# A nanobody against an ESAT-6-like protein

The target was an ESAT-6-like protein from Bacillaceae: MAGLIRVTPDELERVAAEYRKAGGDIEGILGHIDGLMVNLDGVWDGEAKGAFFEQYDELKEPFRRMHELMEEIHLQLDSTANALRGADADIASQIRR

The starting nanobody, numbered sequentially along its chain, was: QVQLVESGGGLVQAGGSLRLSCAASGFTFGNYSMHWYRQAPGKEREWVAAINVRDGTTHYADSVKGRFTISRDNAKNTVYLQMNSLKPEDTAVYYCNVRRFPPLGPIENYWGQGTQVTVSA

Here is the predicted structure of the unmutated complex.
């Protein structure tokens, strides 16, 4: 009852692009929040601001790691697609002999 | 590397004007703000003015609002502080600060060496 795994290089690259988009979305959200933090920096003065900015740096770290993960998955899926194309080309070459 | 160079400080009589400059180099465009701080002898450093260099939004401490104007020249990567109607209590070392918010990194703070402003009665 096992189903066939049906994956093509084109499908892997399509899925890889979704992970690349997700990584870009994370970076975009952080860039937007950074813009808000710049605005806050201009209107807020005192030691509490410093503590808040330190907390923001700490909370940003998991999002940076998630961005890295999305990039890794994207690259691995593209690499797998390239390997599958190479394998298919090798098989076709052997058949034509 | 980031470098900040202040200039334009000096001695001026009360009611006079000075224009401070802060030339910045060594960083790429992005989310950042430039600030002026000042520190009088025996006092804590206090914030004076800020500019968001992406959109030009400005903010001022109540003590200088209406008298000081912060502005920028993007071509020279330079921020100015025009100080009018100066008072003896404005006497301080004025520092330029750049605070950068890299999207995938920690907040960065850079300071200049400071420029002395002295306002005589």
């Amino acid at each position: 009852m096992a189903g066939l795994i049906r994956v093509t290089p084109d499908e892997l690259e399509r899925v890889a692009a979704e992970y690349r988009k997700a990584g870009g979305d994370i970076e975009g959200i952080l860039g937007h929040i950074d813009g808000l933090m710049v605005n806050l920096d201009g209107v807020w003065d005192g030691e509490a601001k410093g503590a808040f900015f330190e907390q923001y740096d700490e909370l940003k770290e998991p999002f940076r790691r998630m961005h890295e993960l999305m990039e890794e998955i994207h690259l691995q899926l593209d690499s797998t697609a390239n390997a599958l194309r190479g394998a298919d080309a090798d098989i076709a070459s052997q058949i034509r002999r | 590397q980031v470098q900040l160079v202040e200039s334009g400080g000096g001695l001026v009589q009360a009611g006079g004007s000075l224009r401070l400059s802060c030339a910045a180099s060594g960083f790429t465009f992005g989310n950042y703000s430039m600030h002026w701080y000042r520190q009088a002898p025996g006092k804590e450093r206090e914030w004076v003015a800020a500019i968001n260099v992406r959109d030009g939004t400005t903010h001022y401490a109540d003590s200088v609002k209406g008298r000081f104007t912060i502005s920028r020249d993007n071509a020279k990567n330079t921020v100015y502080l025009q100080m009018n109607s100066l008072k003896p209590e404005d006497t301080a070392v004025y520092y330029c600060n750049v605070r950068r918010f890299p999207p995938l990194g920690p907040i960065e703070n850079y300071w200049g060496q400071g420029t002395q402003v002295t306002v005589s009665a």

All structures here were modelled, and their effects on binding were computed rather than measured.

## The three binding loops

The first mutant carried N31S, S33R, G105S and P106L, and one would expect it to bind far more weakly than the start. In CDR1, N31 had hydrogen-bonded to the backbone of target G31, and S33 to target D41. A long arginine may have crowded that spot, but the mutant could not be placed reliably.

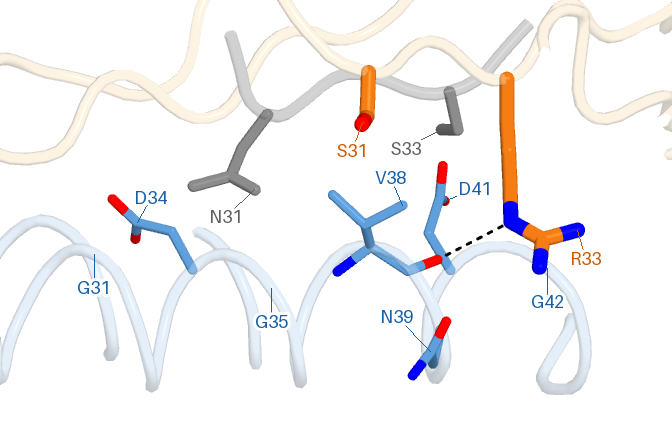
Binder S33R and N31S near target G31, D34 and D41, with old side chains gray, new ones orange and target residues blue. Throughout, dashed lines are the polar contacts of just the one model drawn; only those that persist from model to model count as bonds in the text.

Under N52Y and P103A, predicted binding was far worse. N52, in CDR2, had rested against target V38 and hydrogen-bonded to target N39, while P103, in CDR3, had leaned on target E27. No dependable complex emerged to show which change mattered.

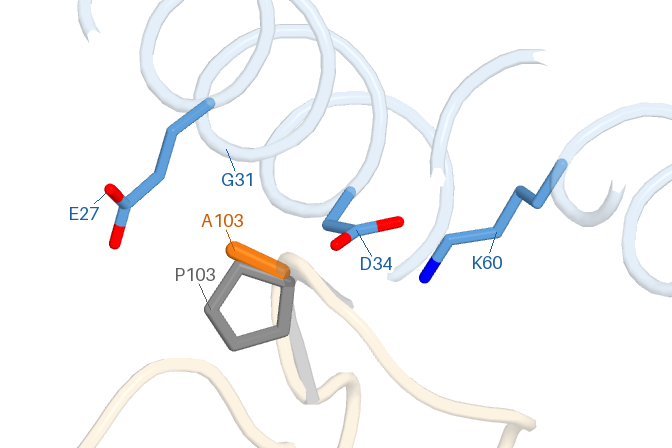
Binder P103A near target E27, D34 and K60.

The prediction for D55H, F101M and G105R was that they greatly weakened binding. Binder F101 had nestled among target D34, M37, V38 and F53, and the backbone of binder G105 had bonded to target K60. Flexible methionine may fill that largely hydrophobic patch less well than a ring, though the new geometry was uncertain.

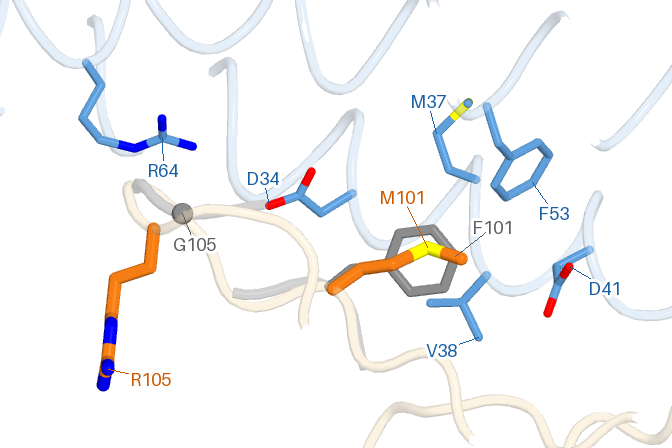
Binder F101M and G105R near target M37, V38, F53 and R64.

Relative to the incumbent, still the starting design, Y32L, L104Y and I107R made a far poorer predicted binder. L104 had lain against target E27 and H67, and I107 against target F53 and D57. Bulk or charge may have disrupted these CDR3 contacts, but no trustworthy arrangement was found.

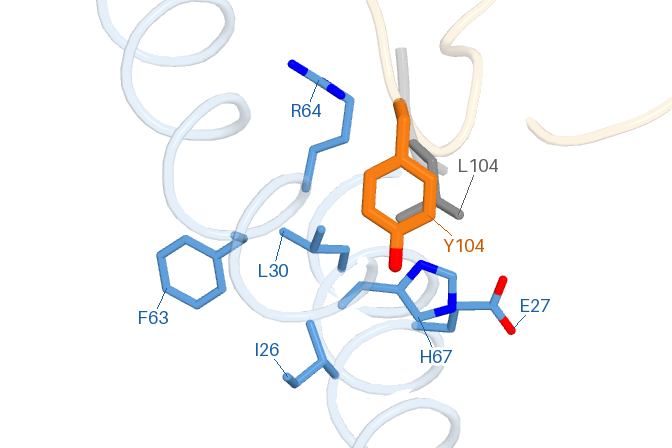
Binder L104Y near target E27, L30 and H67.

## Around target V38 and D41

As a result of N52Q, D55S and R99K, predicted affinity was lost. Binder R99 had formed a salt bridge with target D41 and touched target F53, despite the like charge of target K49 nearby. Lysine keeps the charge but lacks arginine's flat, hydrogen-bonding head. That might have mattered, although the model was too unsure to tell.

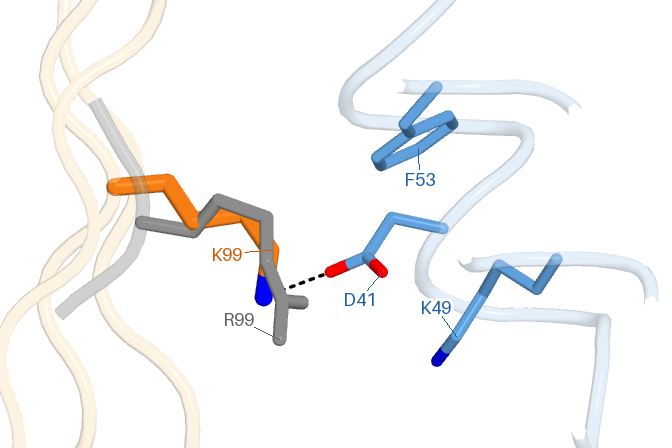
Binder R99K near target D41, K49 and F53.

One would expect the next mutant, Y32V with S33M, to bind more tightly than the incumbent. Binder position 32 only grazed target V38, before and after. Position 33 traded its hydrogen bond to target D41 for packing against target D41 and G42, suggesting that methionine filled the space a glycine leaves on a helix. Binder N31 shifted from target G31 and D34 to V38, and binder I107 reached target Y56. Both mutations were carried forward.

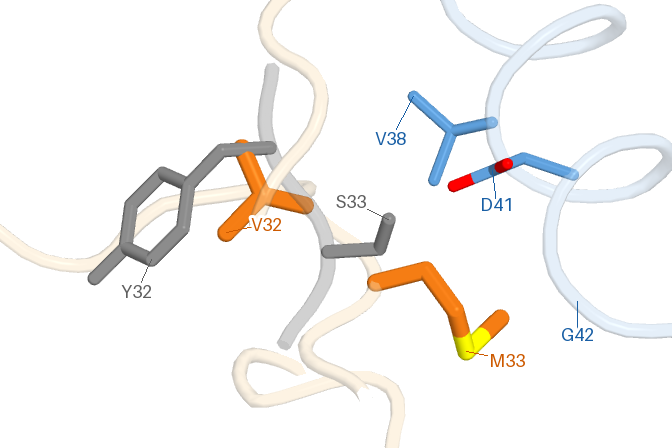
Binder S33M and Y32V near target V38, D41 and G42.

## CDR3 and the flanking loops

Under N31Y, L104Q and I107R, computed binding was far worse than the new incumbent's. N31 had touched target V38, L104 target E27 and H67, and I107 target F53, Y56 and D57. Making both aliphatic CDR3 residues polar could have cost that packing, but the mutant settled into no credible position.

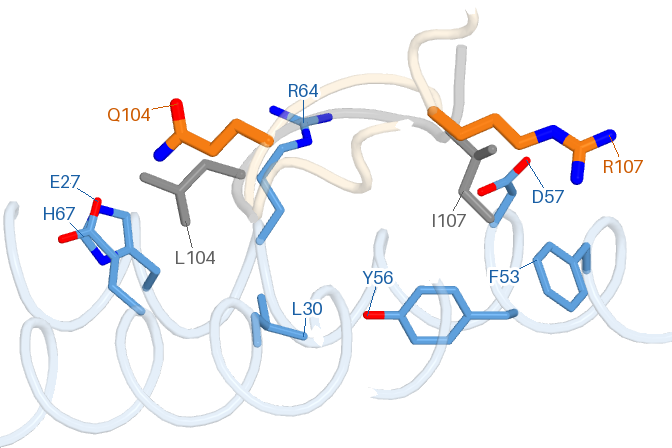
Binder I107R and L104Q near target E27, F53, D57 and H67.

The expectation for N52D with P103E was that they weakened binding. Both positions had only skimmed the target. The new E103 gained a backbone hydrogen bond to target K60, but also pressed its negative charge against target E27, with which binder L104 lost contact. Repulsion is a plausible explanation, although N52D may have contributed.

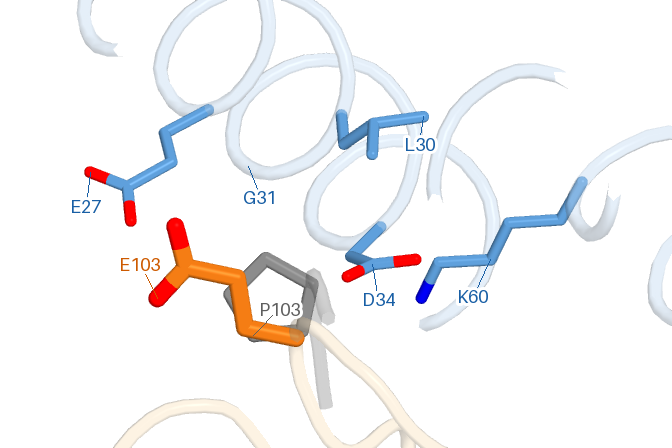
Binder P103E near target E27, D34 and K60.

Compared with the incumbent, M33S, H59P, R99D and P106H gave a much poorer predicted binder. M33 and H59 had both covered target G42, and R99 had paired with target D41. Aspartate would set acid against acid, and proline might distort the binder's strand, but there was no reliable structure to check either idea.

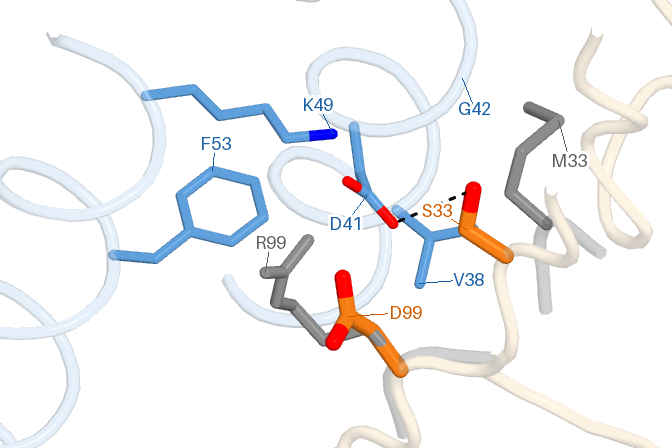
Binder M33S and R99D near target D41, G42 and F53.

With M34V, P102N and I107D, predicted affinity was gained. Binder D107 gave up isoleucine's contacts with target F53 and Y56 and formed salt bridges with target K60 and R64. These may have outweighed its closeness to the acidic target D34 and D57, and the loss of binder R99's salt bridge. The binder's backbone at 102 and 103 also gained hydrogen bonds to target R64, while its position 34 made no steady contact. This mutant became the incumbent.

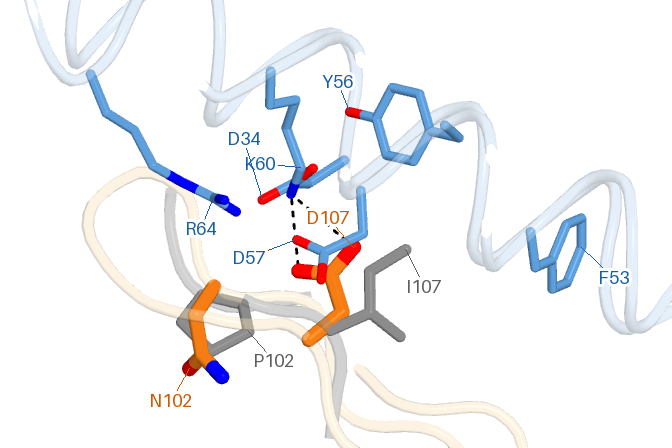
Binder I107D and P102N near target D57, K60 and R64.

## The hydrophobic patch and the periphery

One would expect the mutant with V32I, M33F, F101L and L104S to bind far more weakly than that incumbent. Binder F101 had by then extended its contacts to target Y56. Leucine there and serine at 104 offer less surface, while phenylalanine at 33 might be too bulky. An uncertain model left these possibilities open.

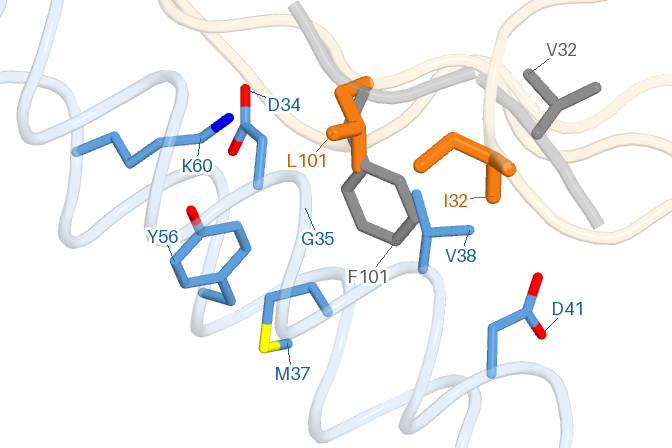
Binder F101L and V32I, laid onto the earlier design's pose, near target M37, V38 and Y56.

Under F29S, R54A, R100I and P106L, predicted binding was better. Binder positions 29, 54 and 100 had no lasting target contact before or after, and 106 only brushed target D57 and R64. Binder M33 lost its contact with target D41. The contacts did not explain the gain, but all four mutations were kept.

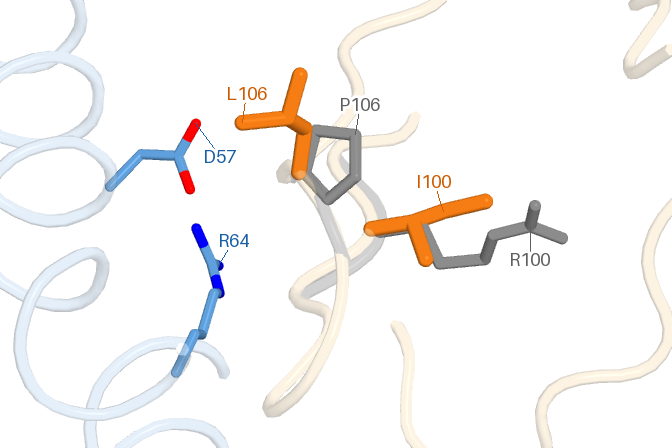
Binder P106L and R100I, shown with target D57 and R64.

The prediction for R99D with N102T was that they sharply weakened binding. Binder R99 had lain against target F53, whereas D99 sat against target D41, a like charge. The binder's backbone at 102 kept its bond to target K60 but exchanged target R64 for D34. The paired acids seem a likely cause, though neither mutation was tested alone.

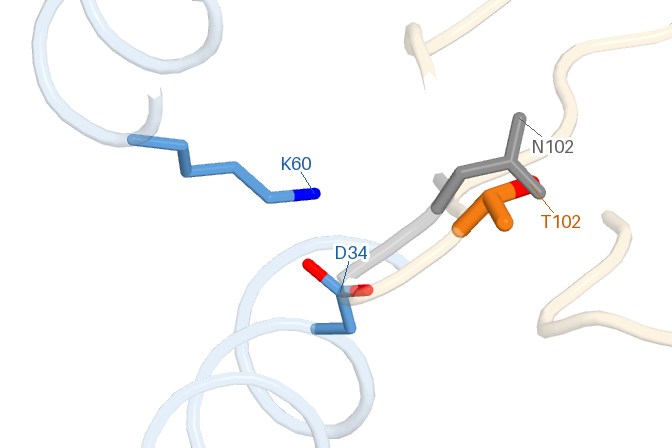
Binder N102T near target D34 and K60.

Relative to the incumbent, F101I, P103Y and L104T made a far poorer binder in the calculations. This stretch of CDR3 had spanned the target from F53 and M37 to L30, E27 and H67. Losing both the ring at 101 and proline's rigidity may have spoiled the fit, but where the mutant sat remained unresolved.

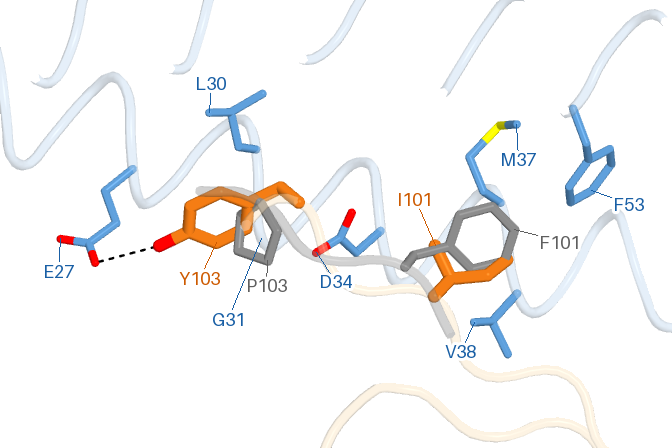
Binder F101I and P103Y near target L30, M37, V38 and F53.

## Binder positions 33, 101 and 107

As a result of M33S, N102P and D107I, all returns to starting residues, much predicted affinity was lost. S33 recovered its hydrogen bond to target D41, and I107 its contact with target F53. Gone were methionine's packing, the salt bridges to target K60 and R64, and the backbone bonds from 102 and 103 to target R64. Together, the newer contacts appeared to be worth more than the old.

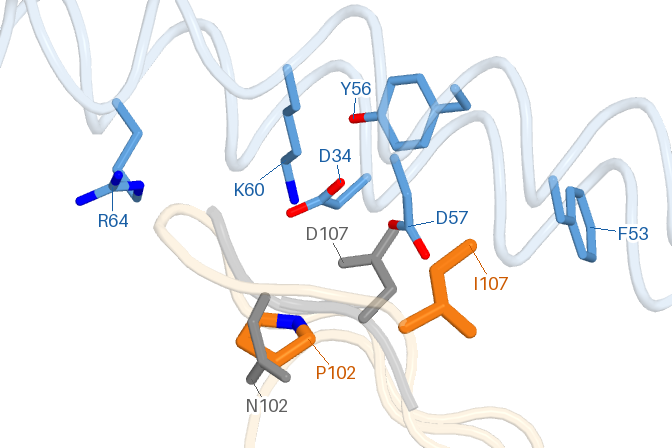
Binder D107I and N102P near target F53, D57, K60 and R64.

One would expect the H35N, F101Y and D107T mutant to bind much more weakly than the incumbent. N35 lost histidine's hydrogen bond and packing with target D41, although binder Y101 and R99 now bonded to that acid. T107 hydrogen-bonded to target D57 but gave up the salt bridges to target K60 and R64. The new polar contacts apparently did not repay the losses.

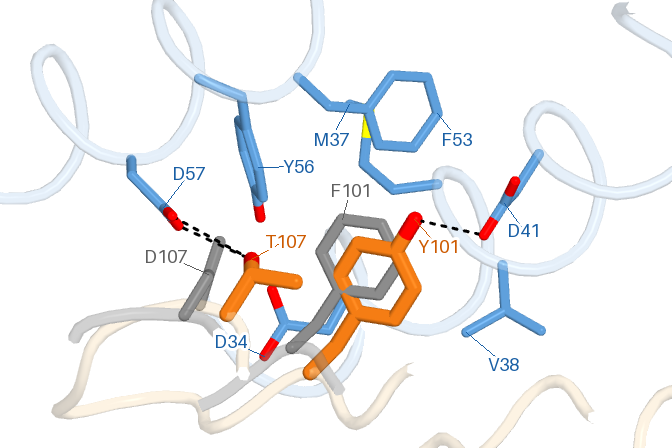
Binder F101Y and D107T near target D41, F53 and D57.

Under M33T and F101N, modelled binding was far worse. Both original side chains had touched target V38, with M33 also covering target G42 and F101 the patch around target M37 and F53. Smaller polar residues would presumably cover that surface poorly, though no convincing complex was obtained.

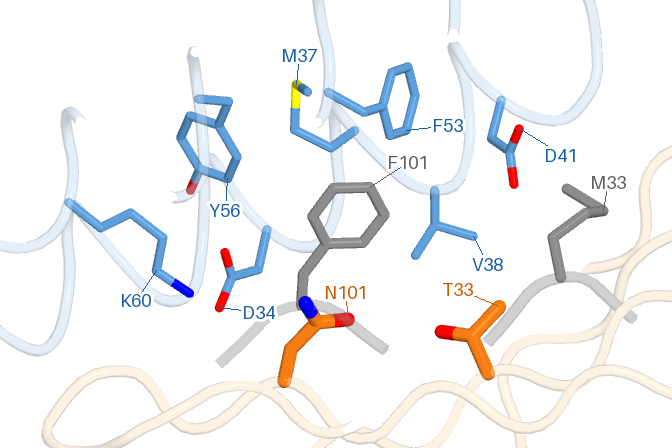
Binder F101N and M33T near target M37, V38, D41 and F53.

## The whole interface

The best design overall carried F29S, Y32V, S33M, M34V, R54A, R100I, P102N, P106L and I107D. It was predicted to bind far better than the start, with a confidently modelled interface.

Its sequence was: QVQLVESGGGLVQAGGSLRLSCAASGFTSGNVMVHWYRQAPGKEREWVAAINVADGTTHYADSVKGRFTISRDNAKNTVYLQMNSLKPEDTAVYYCNVRIFNPLGLDENYWGQGTQVTVSA

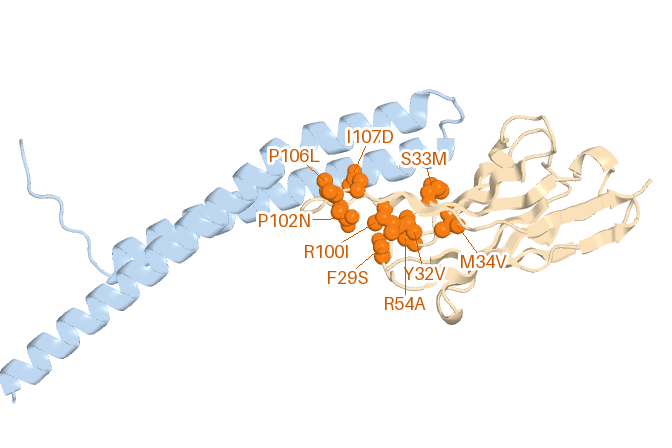
The final complex, with the target pale blue, the binder pale orange and side chains that differ from the start as orange spheres.

The predictions favored a hydrophobic center: phenylalanine at binder 101 against target M37, V38, F53 and Y56, and methionine at binder 33 over target V38 and G42. Around it, they retained binder H35 bonded to target D41, binder R99 against target F53, and binder L104 against target E27 and H67. Facing target K60 and R64, they favored aspartate at binder 107, supported by hydrogen bonds from the CDR3 backbone.

They disfavored acids at binder 99 and 103, beside target D41 and E27, along with every mutant that replaced binder F101, L104 or, once in place, M33 or D107. Because mutations always came in groups, these preferences are inferences. Overall, the predictions favored covering the target's hydrophobic patch and placing negative charge where its lysine and arginine could reach it.